Client: A lone tryptophan stands out among the residues at this site on my target, a bacterial DUF4440 domain-containing protein.

The target sequence: MASETADAVLDSGHESVVAELIKRSADSNAALMRGDIDTYRTLIAYTDDFTLMSPFGGTPSHGSEYTPERMEAMGRFFKNGVFRQEVVQSYASADMVVLALIEYQNVEVGELPTQEWPLRVTLVYCREGAKWRLAHRHADPLVGGISLEQAAALARGER

The starting minibinder, 93 residues long: GLTYDQLVSLARRFVENLDLDAVTDEDQETFERLVREARRALREESEDPEHVERIEERMEELVEEFFRPIGNGDNEAVRRRALARLDQLLVQF

A model of the two together, with the target as the first chain:
């Protein structure tokens, strides 16, 4: 009796948290794509050991690299964007939620004119007490795919 | 000393406030010094030489393409382009 009730509560709690994190990830990225850095900073919370594997490649970024100056620049770097996401799959436990997503944004990035930027994305959220924080984001621009030959050239460092 | 992010942010503020109709040699020297200091800070802070090389190439484009077109057309477009390049240097994408 108590075991079945506890299991039902835990199962229901995972679904509620997953829905909340799906909404939070969409809302925070939508804010960033329109350049609303204040709303973005309100919604986004990193773990102390947060890492980012950005869609531009290179070595992973760490949370300490996101200074106030860099955050403000991010708010100017993305302009006039609209955002939606598709959830491919979610995975949840009591203390970890992973979202596998396709992000769709139509946005001005830097000096580039408005264009589509579809990204394949993995987000890892970890529970820290009563709060859920983003521990990891991995993104790439390969939604349309590339050939074996193109992938091999990238692996060799060819651009 | 100041960090890369602080130095690029100072360079950005310098460009925002610069009177493009009255640029002096001192103004150009000041901007070029801020970029040189940012380059030094980048090299001290980063352990990824390919990343440093990519950022340094953007710094070279910024300096070359900012002062050359001033007075030859739309100075506000020149300012906007320079500010966008400085933002790219800050985000480091």
């Amino acid at each position: 009796m108590a075991s079945e009730t506890a299991d039902a509560v835990l199962d229901s709690g995972h679904e509620s948290v997953v829905a909340e994190l799906i909404k939070r990830s969409a809302d925070s990225n939508a804010a960033l794509m329109r350049g609303d850095i204040d709303t973005y900073r309100t919604l986004i919370a990193y773990t102390d050991d947060f890492t980012l594997m950005s869609p531009f490649g290179g070595t992973p970024s760490h949370g300490s690299e996101y200074t106030p100056e860099r955050m403000e620049a991010m708010g100017r770097f993305f302009k006039n964007g609209v955002f939606r996401q598709e959830v491919v799959q979610s995975y949840a436990s009591a203390d970890m939620v992973v979202l596998a997503l396709i992000e769709y944004q139509n946005v001005e990035v830097g000096e580039l004119p408005t264009q589509e930027w579809p990204l394949r994305v993995t987000l890892v959220y970890c529970r820290e007490g009563a709060k859920w924080r983003l521990a990891h984001r991995h993104a790439d621009p390969l939604v349309g795919g590339i050939s074996l030959e193109q992938a091999a050239a990238l692996a060799r460092g060819e651009r | 000393g100041l960090t890369y992010d602080q130095l690029v942010s100072l360079a950005r503020r310098f460009v925002e406030n610069l009177d493009l109709d009255a640029v002096t040699d001192e103004d150009q020297e000041t901007f070029e010094r801020l970029v040189r200091e940012a380059r030094r800070a980048l090299r001290e802070e980063s352990e990824d030489p390919e990343h440093v090389e990519r950022i340094e190439e953007r710094m070279e484009e910024l300096v070359e393409e900012f002062f050359r077109p001033i007075g030859n057309g739309d100075n506000e477009a020149v300012r906007r382009r320079a500010l966008a390049r400085l933002d790219q240097l800050l985000v480091q994408f």

Consultant: Every structure and binding effect we discuss comes from computational prediction, not laboratory measurement. Mutations are always in the binder, and each variant is compared with the parent sequence, meaning the best design so far.

Client: Is the leucine 90 to glutamate variant predicted to bind worse than the parent sequence?

Consultant: Yes, far worse. Leu90, in helix 4, rests against target Ala73, and its backbone hydrogen-bonds to target Arg70. The variant has no reliable placement, perhaps because a charge is costly against that nonpolar alanine.

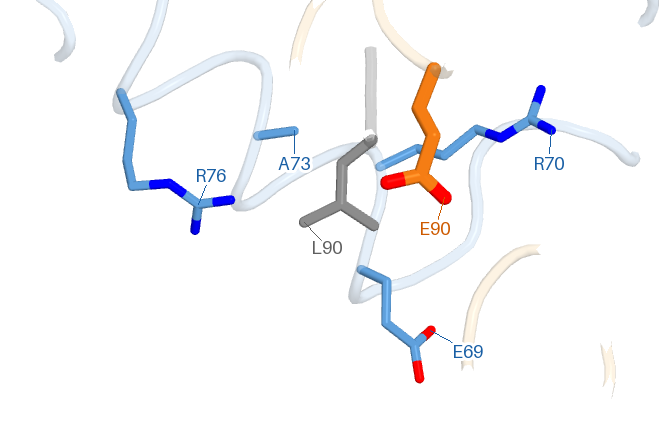
Leucine 90 (gray) to glutamate (orange), with target Glu69, Arg70, Ala73 and Arg76 in blue. These views use one predicted model apiece and draw its polar contacts as dashes; only those that persist from model to model count as bonds in the text.

Client: Is it an upgrade to combine aspartate 5 to phenylalanine, aspartate 87 to asparagine, leucine 90 to glutamine and phenylalanine 93 to tyrosine?

Consultant: No, it's a large predicted downgrade, with no dependable binding mode. Binder Asp5 and Asp87 form salt bridges with target Arg70 and Arg76, respectively. Neutral replacements cannot, which may matter, but no single mutation can be blamed.

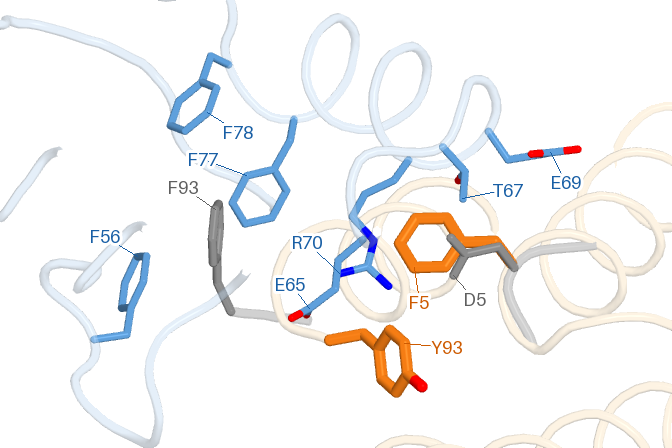
Phenylalanine 93 to tyrosine and aspartate 5 to phenylalanine, with target Phe56, Thr67, Arg70 and Phe77.

Client: Could you say whether aspartate 48 to phenylalanine with phenylalanine 93 to histidine is favourable?

Consultant: Strongly unfavourable, as modelled. In the parent sequence, loop residue Asp48 touches target Thr59, and the terminal Phe93 sits against target Phe56, Phe77 and Phe78. The more polar histidine may suit that cluster poorly, though the variant's position is too uncertain to tell.

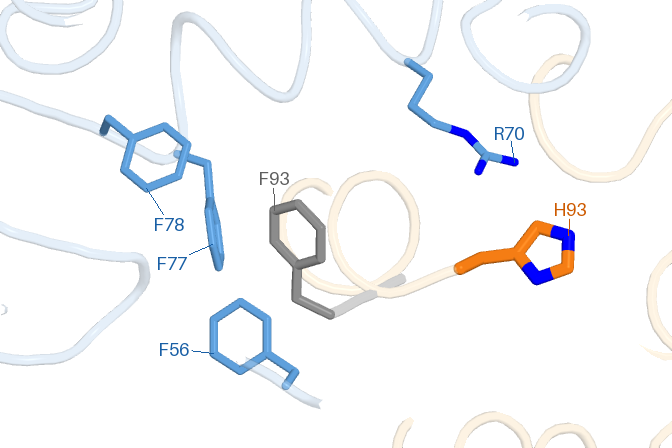
Phenylalanine 93 to histidine, with target Phe56, Phe77 and Phe78.

Client: Would glutamine 88 to methionine count as affinity-maturing?

Consultant: No, predicted affinity stays about flat, so the mutation is not kept. Both side chains reach from helix 4 to target Phe77, and the greasier methionine finds no new partner.

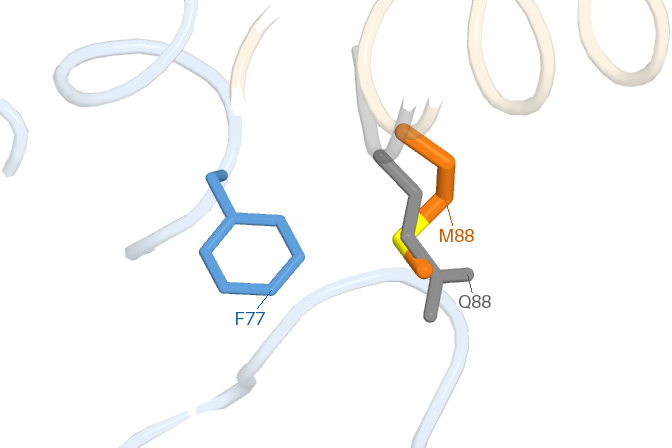
Glutamine 88 to methionine, with target Phe77.

Client: True or false: arginine 12 to glycine with aspartate 87 to glutamine would boost affinity.

Consultant: False; predicted affinity falls steeply, and no clear pose emerges. Arg12, in helix 1, lies against target Arg76 despite their like charges. Glycine removes that repulsion but also the packing, and it tends to weaken helices. Glutamine meanwhile gives up the salt bridge to the same arginine.

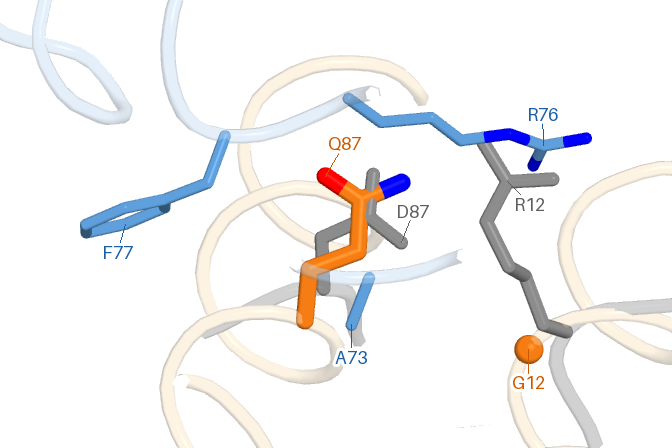
Aspartate 87 to glutamine and arginine 12 to glycine, with target Ala73, Arg76 and Phe77.

Client: Is the valine 91 to methionine variant worse at binding than the parent sequence?

Consultant: Yes, it's predicted to be much worse. Both residues, in the binder's tail, touch target Ala73, Met74 and Phe77, so the contacts don't explain the drop. A compact side chain may simply fit better.

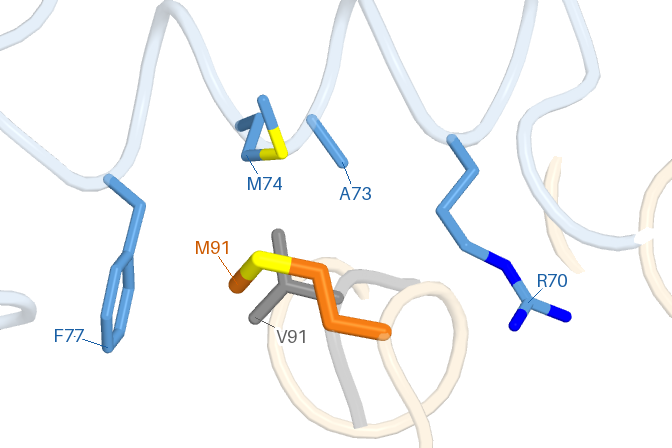
Valine 91 to methionine, with target Ala73, Met74 and Phe77.

Client: Is aspartate 5 to glutamate, with aspartate 87 to valine, valine 91 to asparagine and phenylalanine 93 to methionine, an upgrade?

Consultant: No, a severe computed downgrade, without a trustworthy pose. The binder loses the charge that pairs with target Arg76, puts a polar amide where valine meets target Met74, and drops the ring facing the target's phenylalanines. Any of these could contribute.

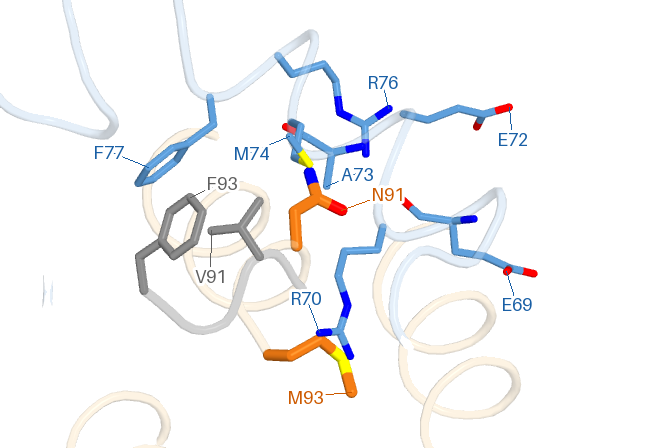
Phenylalanine 93 to methionine and valine 91 to asparagine, with target Ala73, Met74 and Phe77.

Client: Could you say whether arginine 12 to histidine, arginine 81 to histidine, alanine 84 to arginine and valine 91 to tyrosine are favourable together?

Consultant: Very unfavourable in the prediction. Binder His12 hydrogen-bonds to target Arg76, and binder Arg84 takes over Arg81's salt bridge to target Glu111. But binder positions 91 and 88 lose touch with target Ala73 and Phe77, respectively. The bulky tyrosine is a plausible culprit, given how methionine fares there.

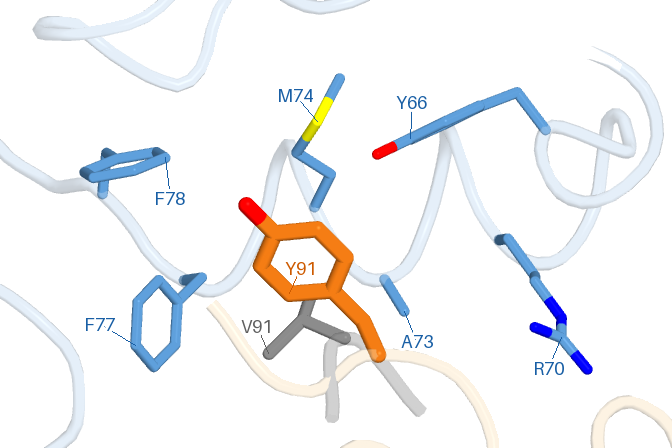
Valine 91 to tyrosine, with target Ala73, Met74 and Phe77.

Client: Would arginine 54 to glutamate with phenylalanine 93 to tyrosine mature affinity?

Consultant: Yes, predicted affinity rises, and this becomes the parent sequence. Tyr93 settles into a pocket of target Leu32, Met33, Pro55, Phe78, Leu119 and Arg137. Now bearing a hydroxyl, it hydrogen-bonds to target Glu103, Gln105 and Arg137, while its backbone bonds to target Ser54.

In helix 3, Glu54 removes a positive charge near target Arg159, and His51 gains a hydrogen bond to target Thr59. The credit can't be divided between the mutations, but the earlier failure containing Tyr93 probably reflects its companions.

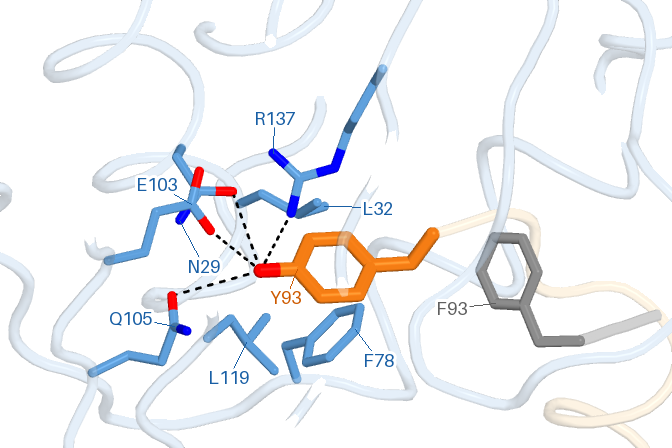
Phenylalanine 93 to tyrosine, with target Leu32, Glu103, Gln105 and Arg137.

Client: True or false: glutamine 88 to phenylalanine would boost affinity.

Consultant: False; computed affinity stays about level, and Gln88 remains. The ring touches target Phe56 as well as Phe77, but binder Val91 loses target Phe78 and binder Tyr93 loses its bond to target Gln105. Gains and losses may cancel.

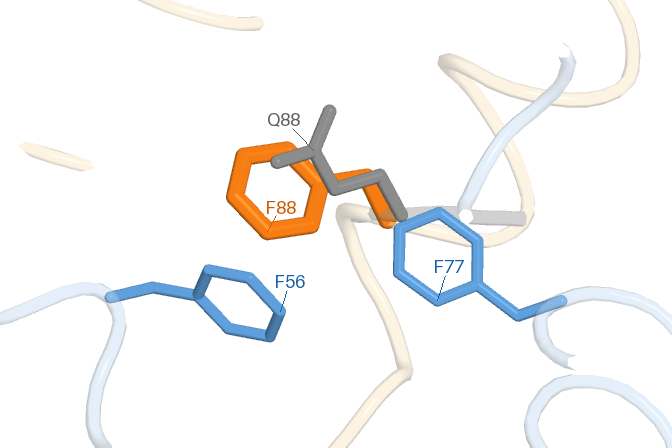
Glutamine 88 to phenylalanine, with target Phe56 and Phe77.

Client: Do arginine 12 to isoleucine, aspartate 48 to glycine, leucine 90 to phenylalanine and glutamine 92 to methionine together improve or spoil binding?

Consultant: They are expected to spoil it badly. In the parent sequence, Leu90 fits against target Glu69, Arg70 and Ala73, and Gln92 against target Tyr66 and Arg70. A rigid ring might crowd that target helix, but without a credible pose the cause stays open.

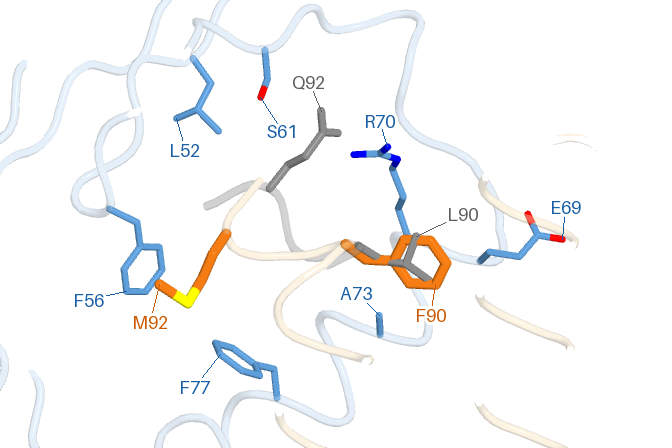
Glutamine 92 to methionine and leucine 90 to phenylalanine, with target Leu52, Glu69, Arg70 and Ala73.

Client: Is the variant with aspartate 5 to alanine and tyrosine 93 to isoleucine worse than the parent sequence?

Consultant: Yes, far worse by prediction. Alanine cannot keep Asp5's hydrogen bond to target Thr67 or its salt bridge to target Arg70. Ile93 touches target Phe56 and Phe77 but leaves the pocket and its hydrogen bonds behind. Both losses plausibly matter.

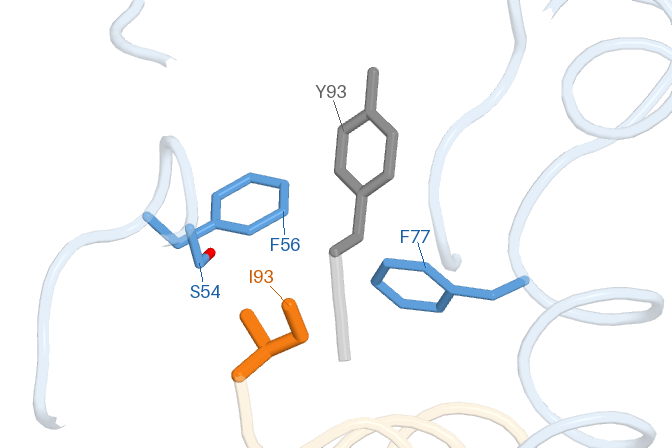
Tyrosine 93 to isoleucine, with target Ser54, Phe56 and Phe77.

Client: Is it an upgrade to combine arginine 12 to tryptophan, glutamate 47 to serine, glutamine 92 to arginine and tyrosine 93 to tryptophan?

Consultant: Yes, a predicted upgrade, and all four carry forward. Trp93 lacks tyrosine's hydrogen bonds but spreads against target Met33, Pro55, Phe56, Phe78, Gln105, Leu119 and Trp117, the site's tryptophan. Broad aromatic packing may compensate.

Binder Trp12 lies against target Arg76 without the old repulsion. Binder Arg92 reaches target Leu52, though it nears the like charge of target Arg70, and Ser47 makes no lasting contact. No mutation's share is isolated.

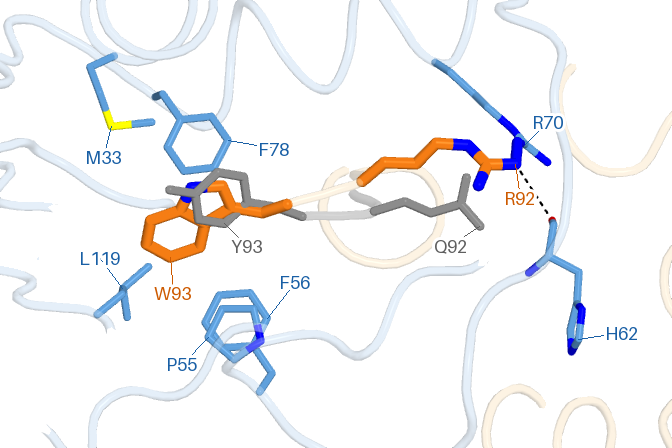
Tyrosine 93 to tryptophan and glutamine 92 to arginine, with target Met33, Pro55, Arg70 and Phe78.

Client: Could you say whether histidine 51 to glutamate is favourable?

Consultant: Highly unfavourable, as computed. His51 hydrogen-bonds to target Thr59, which glutamate only grazes, and binder Leu90 and Trp93 lose contact with target Glu69 and Gln105, respectively. The histidine may help seat the whole binder.

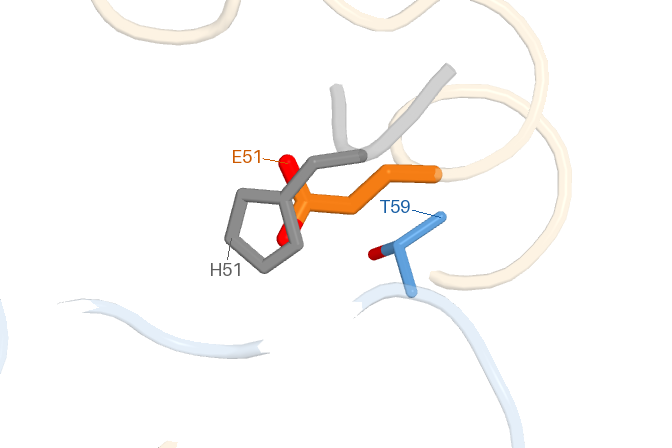
Histidine 51 to glutamate, with target Thr59.

Client: Would glutamine 88 to phenylalanine be affinity-maturing in this parent sequence?

Consultant: Yes, modelled affinity improves, and the mutation is kept. The ring again adds target Phe56 to Phe77, but this time binder Val91 holds on to target Phe78, although it loses Ala73. Binder Leu90 also gains a backbone hydrogen bond to target Arg70. Phe88 may fit better alongside Trp93 than Tyr93, though the parents differ elsewhere too. A neutral mutation can become useful once its neighbours change.

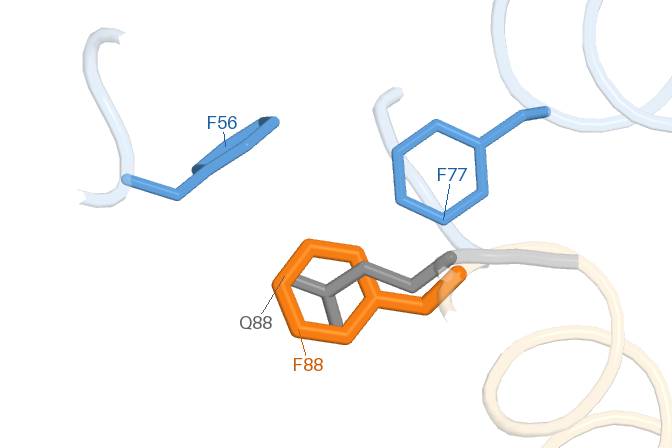
Glutamine 88 to phenylalanine, beside target Phe56 and Phe77.

Client: True or false: glutamate 50 to tyrosine, glutamate 54 to arginine, aspartate 87 to asparagine and valine 91 to isoleucine would together boost affinity.

Consultant: False; predicted affinity goes down. Arg54 lacks Glu54's hydrogen bonds to target Thr59, and binder His51 loses its own, although binder Asp48 gains one. Asn87 trades the salt bridge with target Arg76 for a hydrogen bond. Ile91 gains target Ala73 but loses Phe78, while position 50 only skims Thr59 either way. Weaker polar anchoring is a plausible explanation.

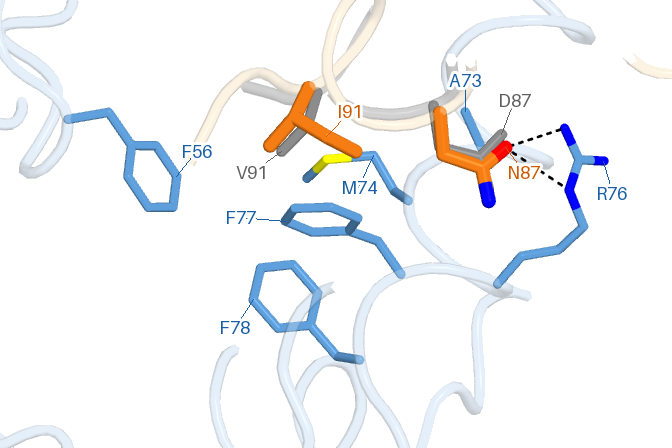
Valine 91 to isoleucine and aspartate 87 to asparagine, with target Ala73, Met74, Arg76 and Phe77.

Client: Which design is best overall?

Consultant: The one carrying Trp12, Ser47, Glu54, Phe88, Arg92 and Trp93. It is predicted to bind far better than the starting design, with a confidently modelled interface.

Its sequence: GLTYDQLVSLAWRFVENLDLDAVTDEDQETFERLVREARRALREESSDPEHVEEIEERMEELVEEFFRPIGNGDNEAVRRRALARLDFLLVRW

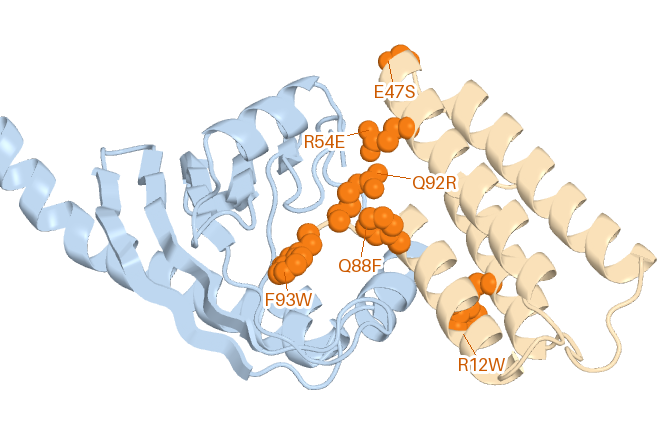
The whole final complex, with the target pale blue, the binder pale orange and side chains that differ from the start as orange spheres.

Client: What does this target want from a binder?

Consultant: The predictions favour a large aromatic residue at binder position 93, tryptophan or tyrosine, in the pocket around target Met33, Phe78 and Leu119. Nearby, they favour leucine at 90 and compact valine at 91 against the target helix bearing Ala73 and Met74. In the final background, they also favour phenylalanine at 88 against target Phe56 and Phe77.

Around that core, they favour acidic side chains at binder positions 5 and 87 for target Arg70 and Arg76, and the hydrogen-bonding pair His51 and Glu54 for target Thr59. Uncharged Trp12 also appears to suit target Arg76. Of these outer positions, only 51 is tested alone.

They argue against glutamate at 51 or 90, long or bulky side chains at 91, smaller or nonaromatic residues at 93, and combinations that strip away the acids facing the target's arginines.